Student: The target is competence protein ComFB from Oceanospirillum: MLFQNVQNYYEKLVFDELVKRGFMLGYEEGYVEDIACIALNNLPCQYIRFEVDMGFFLSSEDYQLMRSQVSQALDEAILFINEKIKQPRIEHE

The starting binder is a nanobody: QLQLVESGGGLVQAGGSMRLSCAASRNIADFDLGWHRQAPGKQRELVAKIIDGEISYADSVKGRFTISRDNTKNTVYLQMNSLKVEDTAVYYCAAVSSSEMRLYWGQGTQVTVSS

The predicted pose of the binder on its target:
């Protein structure tokens, strides 16, 4: 693969937040993956090389802002998915 | 890849104690860890976890169960005291790697608590 060492840093932040909230260990994998996809599609991209430590290059204020954005995106994704599960997907003429 | 193998399960009388072990195939110092259980006809539930060094338990086992790890042996433990019949389940070890962004499961070990 040509880009083995390129990743979106928000994927790590989303994963870490889901772990912290107990989602990775506490919920079904497909549910968690759907939430992650929705959250990531509502976050900006921050591509980095695999072994770069973003904490070294970011102020603590910038890092906390990124984590706050992740937390909010996850809150909204969870609400969206839970509302979608409660509605029949279809069944309108 | 990571392999997790649970052991230590079996039959125990209510009020008894049992310790489960989960051997990992490589170093797990950087992993978040958990124990889950699945009783017959029920969904798998989280019992205990270590996330970022912080330990927490499900309400149903708090004060009776203790999760721990020994990084020199790459092993996770679940000490279960004051066992009840409703603790009967298959117990699963789980590990989460932040660097790999992966969740790993063991095959499970049966715990049966008789009255």
């Amino acid at each position: 693969m040509l880009f083995q060492n390129v990743q979106n840093y928000y994927e790590k932040l989303v994963f870490d937040e889901l772990v912290k909230r107990g989602f990775m260990l506490g919920y079904e994998e497909g549910y968690v993956e759907d939430i992650a996809c929705i959250a990531l599609n509502n976050l900006p991209c921050q591509y980095i090389r695999f072994e770069v430590d973003m904490g070294f290059f970011l102020s603590s204020e910038d890092y906390q802002l990124m984590r706050s954005q992740v937390s909010q995106a996850l809150d909204e994704a969870i609400l969206f998915i839970n509302e979608k599960i409660k509605q029949p997907r279809i069944e309108h003429e | 890849q990571l392999q997790l193998v649970e052991s230590g399960g079996g039959l125990v009388q209510a009020g008894g104690s049992m310790r489960l072990s989960c051997a990992a195939s490589r170093n797990i110092a950087d992993f978040d860890l958990g124990w889950h259980r699945q009783a017959p006809g029920k969904q798998r539930e989280l019992v205990a976890k270590i996330i970022d060094g912080e330990i927490s338990y499900a309400d149903s086992v708090k004060g009776r169960f203790t999760i721990s790890r020994d990084n020199t042996k790459n092993t996770v433990y679940l000490q279960m005291n004051s066992l009840k019949v409703e603790d009967t389940a298959v117990y699963y070890c789980a590990a989460v790697s932040s660097s790999e962004m992966r969740l790993y499961w063991g095959q499970g070990t049966q715990v049966t608590v008789s009255s």

With residues numbered sequentially along each chain, where do they meet?

Tutor: All structures and effects here are computed predictions, plausible but unconfirmed by measurement. The site spans a target helix, from E11 to K20, and a loop carrying G22, M24, L25 and G26. The binder's H36, I51 and V96 gather around target L25, with H36 hydrogen bonding to its backbone. Along the helix, binder S98 hydrogen bonds to K12 and D16, while binder M101 rests against E11, K12 and F15.

Student: Each step starts from the parent, the best design so far. What does S98Y in CDR3 do?

Tutor: It is predicted to destabilize the complex. The small serine suits hydrogen bonding to target K12 and D16, and with tyrosine no reliable pose emerges. The ring may be hard to accommodate in this particular parent.

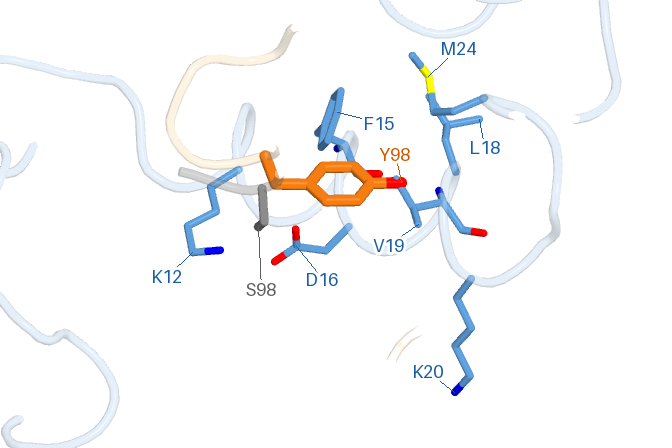
S98Y is overlaid on the parent's pose near target K12, D16 and V19, with the old side chain gray, the new one orange and target residues blue. Throughout, dashed lines are the polar contacts of just the one model drawn; some don't hold up in repeat predictions, and the text doesn't count them.

Student: What about I51F in CDR2?

Tutor: The modelled interaction gets weaker. Isoleucine lies against target L25, whereas the phenylalanine variant has no dependable placement. Both are hydrophobic, so size or shape probably matters.

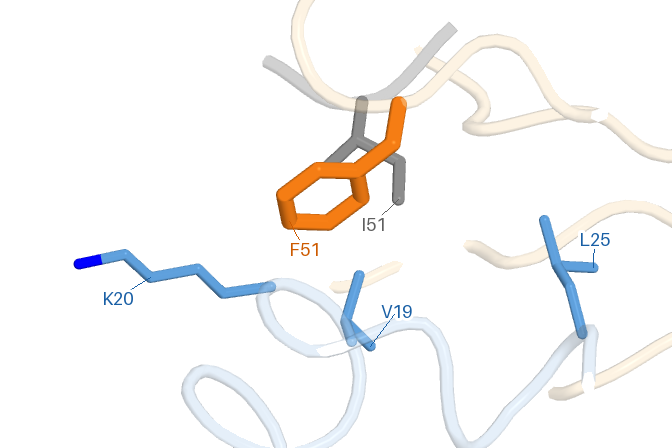
I51F is shown beside target V19, K20 and L25.

Student: And I51W, V96Y, S98I and M101Q together?

Tutor: They are predicted to destabilize the complex, leaving its geometry uncertain. Two large rings replace compact side chains at target L25, the serine hydroxyl disappears, and a polar amide replaces methionine at target F15. Any of these could contribute.

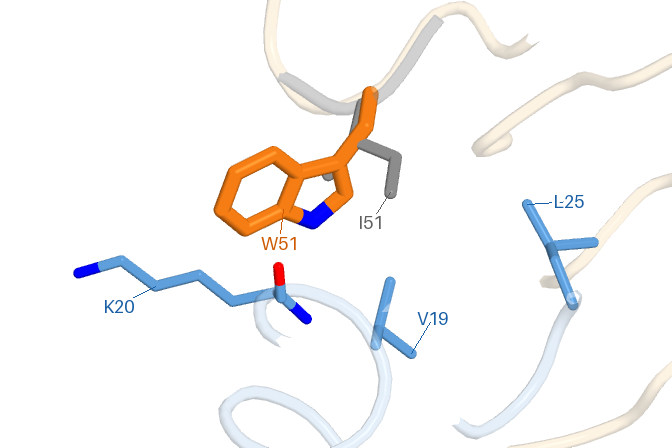
I51W is overlaid on the parent's pose near target V19, K20 and L25.

Student: How does L103Y in CDR3 fare?

Tutor: It weakens the modelled interaction. Leucine only grazes target M24 and L25, yet the tyrosine variant cannot be placed reliably. Such faint contacts do not explain the loss.

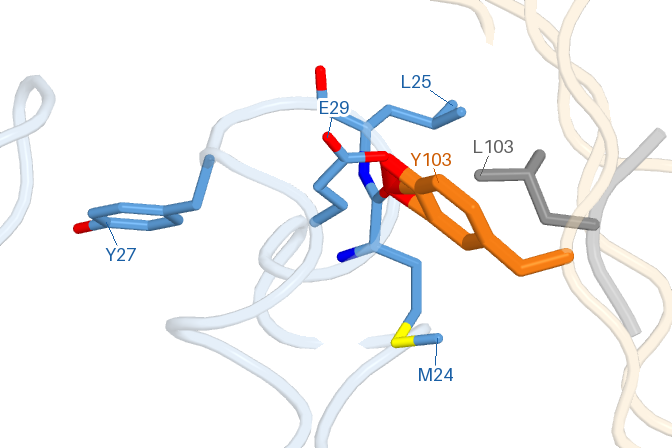
L103Y appears with target M24, L25, Y27 and E29.

Student: What happens with K49M in CDR2?

Tutor: This replacement is predicted to stabilize the complex, and it enters the parent. Lysine hardly meets target G22 and L25, while methionine settles against both. An uncharged, flexible chain plausibly suits this nonpolar patch better. Elsewhere, binder framework residue L46 gains contact with target G26, although binder S98 loses its hydrogen bond to D16.

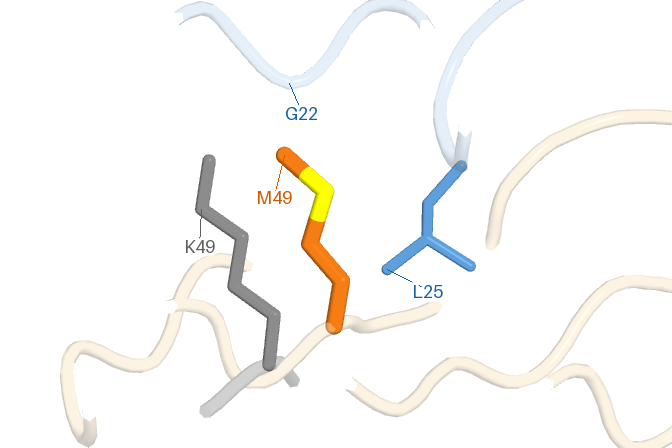
K49M is shown beside target G22 and L25.

Student: Suppose CDR3 takes S97D, S98A, S99F and L103A?

Tutor: The modelled interaction gets weaker, and the pose changes. Position 97 still skims target F15, and position 98 trades a backbone hydrogen bond to target K12 for packing. Binder F99 reaches much further than serine, meeting target Q7, K12 and F50 and making a backbone hydrogen bond with Q7. Position 103 leaves target E29 and only brushes F15 and V19. New contacts need not add up to a better interface.

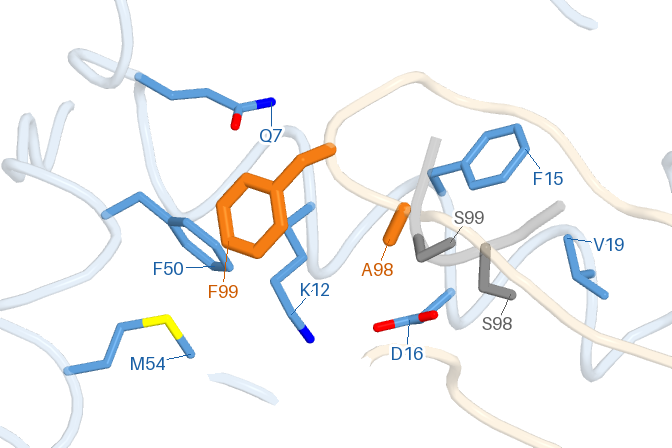
S98A and S99F appear with target residues including Q7, K12, F15 and F50.

Student: What follows from L33V, I50L, I51W and V96I?

Tutor: A large destabilization is predicted, with no trustworthy pose. Binder L33 and I50 scarcely reach the target, but I51 contacts L25, and V96 nestles among target F15, V19, M24 and L25. Enlarging those two may crowd the interface, though neither is tested alone here.

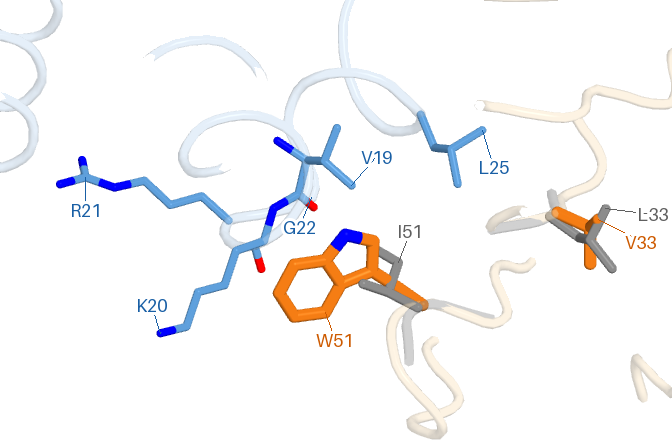
I51W and L33V are overlaid on the parent's pose near target V19, K20 and L25.

Student: And D32I, L33Q and G34Y in CDR1, with V96F?

Tutor: The modelled interaction becomes far weaker, and the binder's placement is unresolved. The original CDR1 residues all lie at the fringe of target L25. Rings at 34 and 96 may demand more room than exists around that leucine.

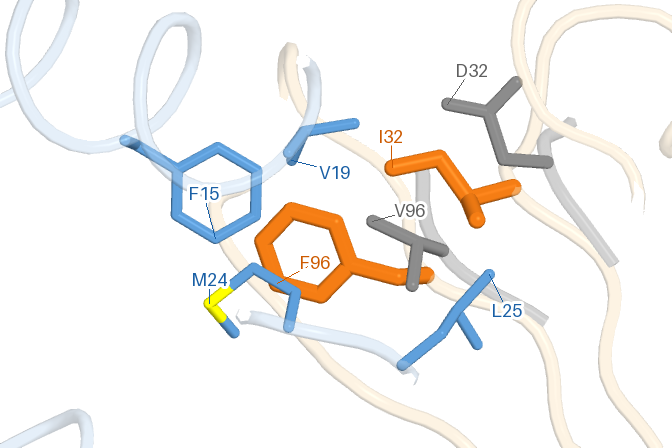
V96F and D32I are overlaid on the parent's pose near target F15, V19, M24 and L25.

Student: How about D32I, A94W, S99E and M101Q?

Tutor: This set is predicted to destabilize the complex greatly, and no clear pose remains. Of the original residues, only M101 makes substantial contact, with target E11, K12 and F15. Making it polar could be costly, as could the bulk of tryptophan near target L25.

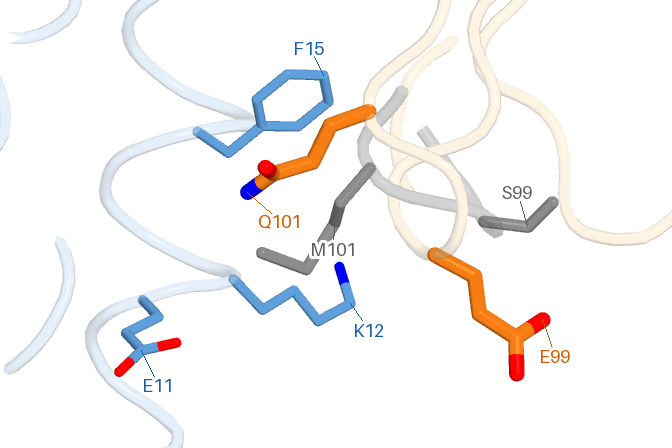
M101Q and S99E are shown with target E11, K12 and F15.

Student: What do L33Y, I50L, S98Y and L103I do?

Tutor: The modelled interaction gets stronger, and all four pass into the parent. Position 98 exchanges a backbone hydrogen bond to target K12 for packing against D16 and V19, and position 103 moves from target E29 to the hydrophobic M24. Position 33 still grazes target L25, position 50 loses its faint touch there, and binder L46 lets go of G26. Since S98Y alone is unfavorable in the starting design, its effect seems to depend on the surrounding residues.

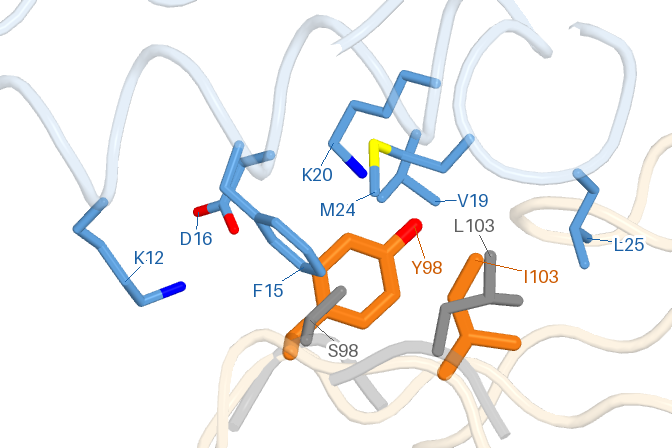
S98Y and L103I appear with target residues including D16, V19 and M24.

Student: What about Y33L, M49K, D52N and S99T?

Tutor: They are predicted to destabilize the complex severely, with no convincing arrangement of the chains. The binder gives up methionine against target G22 and L25, along with the charge that lets its D52 form a salt bridge to target K20. Those losses seem likelier causes than the marginal positions 33 and 99.

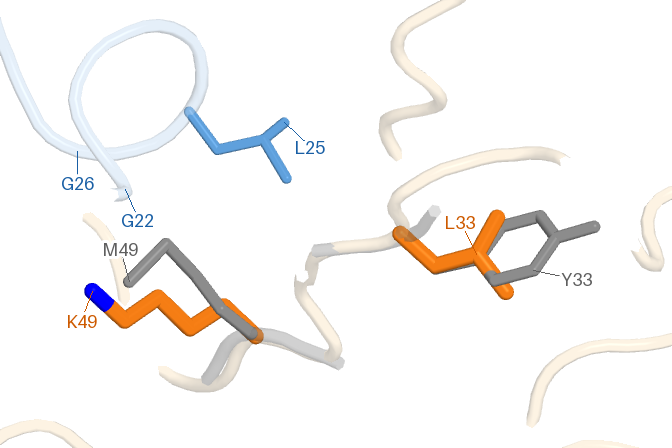
M49K and Y33L are overlaid on the parent's pose near target G22, L25 and G26.

Student: What is the effect of D32E in CDR1?

Tutor: It strengthens the modelled interaction and is kept in the parent. Aspartate hardly reaches target V19, whereas glutamate lies against it, probably because the extra methylene adds reach with the same charge. Binder L46 also regains target G26, while I103 loses its packing with target M24.

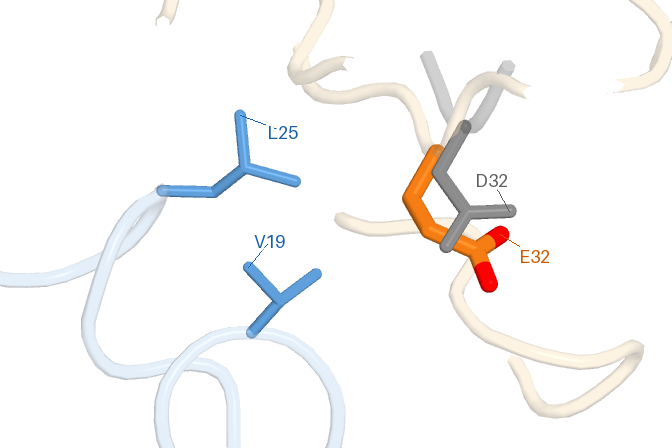
D32E is shown beside target V19 and L25.

Student: And Y33L alone?

Tutor: The modelled interaction is essentially unchanged, so the parent keeps tyrosine. Either residue merely brushes target L25, suggesting that the ring adds little.

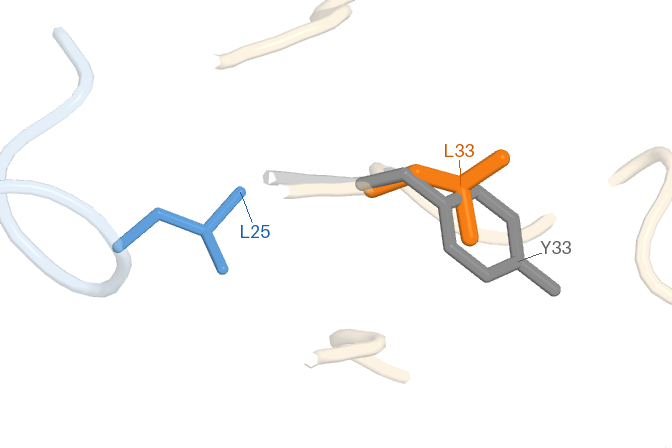
Y33L is shown beside target L25.

Student: What comes of E32R, G34K, V96G and Y98L?

Tutor: The modelled interaction gets much weaker, with no settled pose. In the parent, Y98 lies along target D16, V19 and K20 and makes a backbone hydrogen bond with K12, while V96 contacts target F15, V19 and L25. Leucine offers less surface and glycine has no side chain, so lost packing is plausible. The two new positive charges near hydrophobic target residues may also hurt.

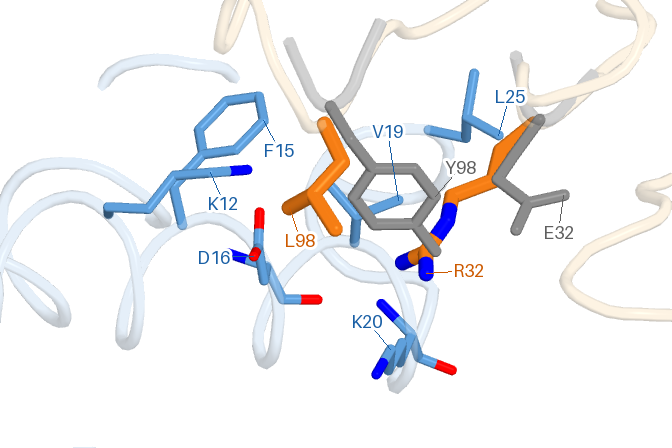
Y98L and E32R are overlaid on the parent's pose near target D16, V19 and K20.

Student: How does L50I in CDR2 compare?

Tutor: Predicted stability stays about the same, and leucine remains. Neither side chain holds a lasting contact with the target. Since reversing either 33 or 50 changes little, the earlier joint gain probably comes from S98Y, L103I or both.

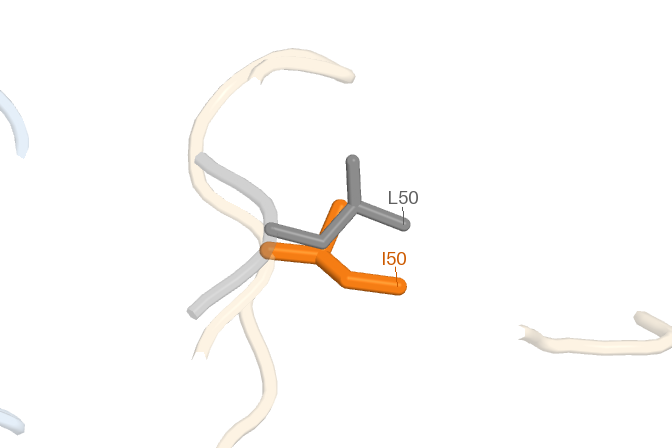
L50I is shown with no target residue close enough to draw.

Student: What does I51W do by itself?

Tutor: It is predicted to destabilize the complex greatly. Isoleucine fits against target K20 and L25, and the tryptophan variant finds no reliable placement. Together with I51F, this suggests a space too tight for aromatic rings.

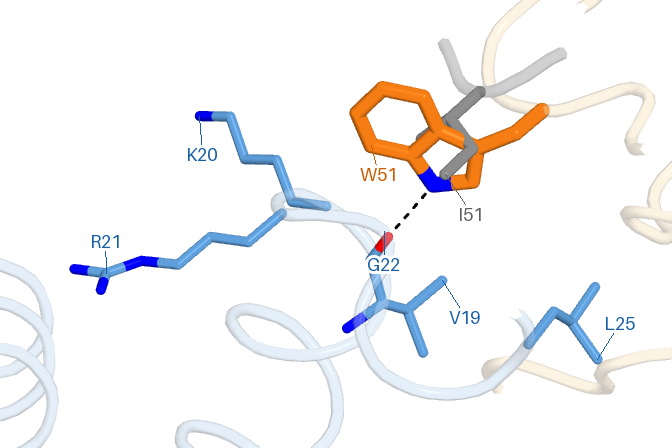
I51W appears with target residues including V19, K20 and L25.

Student: And E32R, I51T, V96P and Y98P?

Tutor: A far weaker modelled interaction results, with the pose in doubt. All four parent residues press against the target around V19, K20 or L25. Threonine reduces hydrophobic surface, arginine reverses a charge, and two prolines may distort CDR3, but their effects cannot be separated.

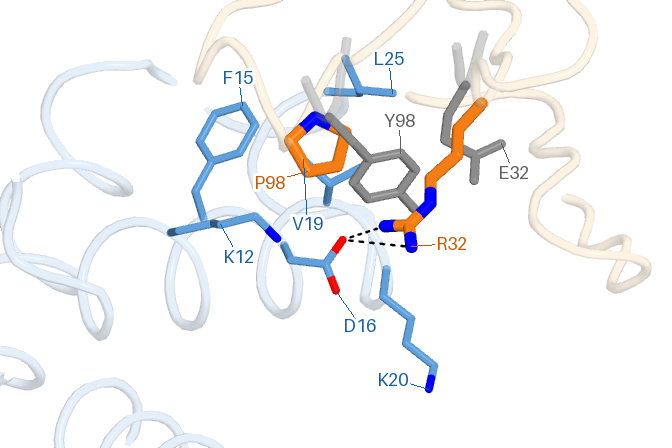
Y98P and E32R appear with target residues including K12, D16, V19 and K20.

Student: What about G34W in CDR1?

Tutor: This replacement is predicted to destabilize the complex sharply. Glycine only just touches target L25, and with tryptophan no credible pose appears. The position may lack room for a large side chain, or may need glycine's backbone flexibility.

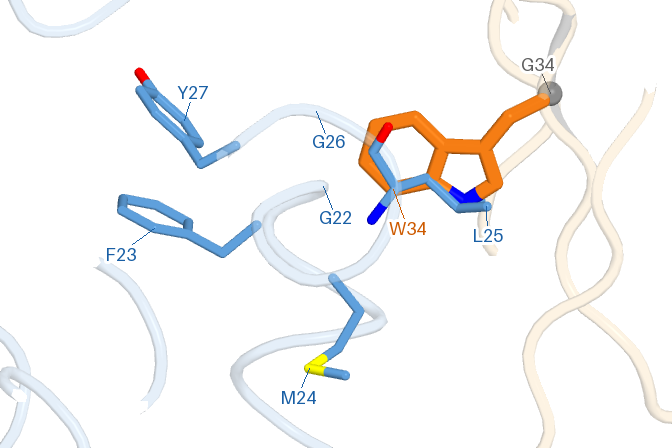
G34W is overlaid on the parent's pose beside target residues G22 to Y27.

Student: Which design is best overall?

Tutor: The one carrying D32E, L33Y, K49M, I50L, S98Y and L103I: QLQLVESGGGLVQAGGSMRLSCAASRNIADFEYGWHRQAPGKQRELVAMLIDGEISYADSVKGRFTISRDNTKNTVYLQMNSLKVEDTAVYYCAAVSYSEMRIYWGQGTQVTVSS

Its modelled interaction is far stronger than the starting design's, though confidence in the predicted interface is only moderate.

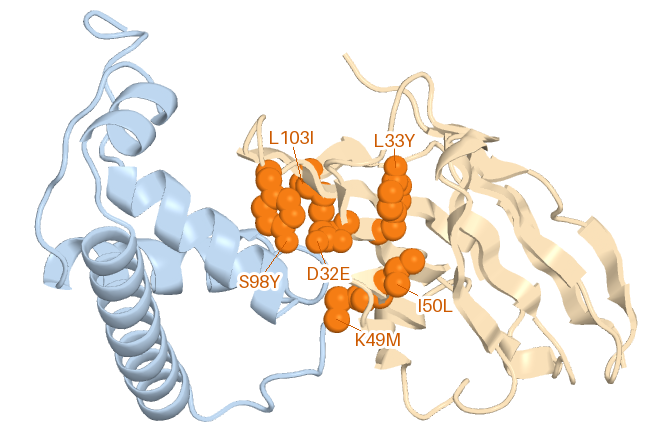
The whole final complex shows the target in pale blue and the binder in pale orange, with side chains that differ from the start as orange spheres.

Student: So what does this target want from a binder?

Tutor: The predictions favor medium-sized hydrophobic side chains around target L25, supplied by binder M49, I51 and V96. The framework completes the hold on that loop, with H36 hydrogen bonding to the L25 backbone and L46 against target G26, though neither is varied. Along the helix, they favor glutamate at 32 reaching target V19. In this setting they also accommodate tyrosine at 98 across target D16, V19 and K20, with methionine at 101 against K12 and F15. The gains from M49 and E32 are the clearest, since each is isolated by a single replacement.

The predictions argue against aromatic rings at 51, tryptophan at 34, lysine at 49 and, at least in the starting design, tyrosine at 103. They also favor keeping V96 and M101, although those change only alongside other replacements. Overall, they reward a close fit around target L25 and added reach toward V19, while extra bulk beside that leucine is best avoided.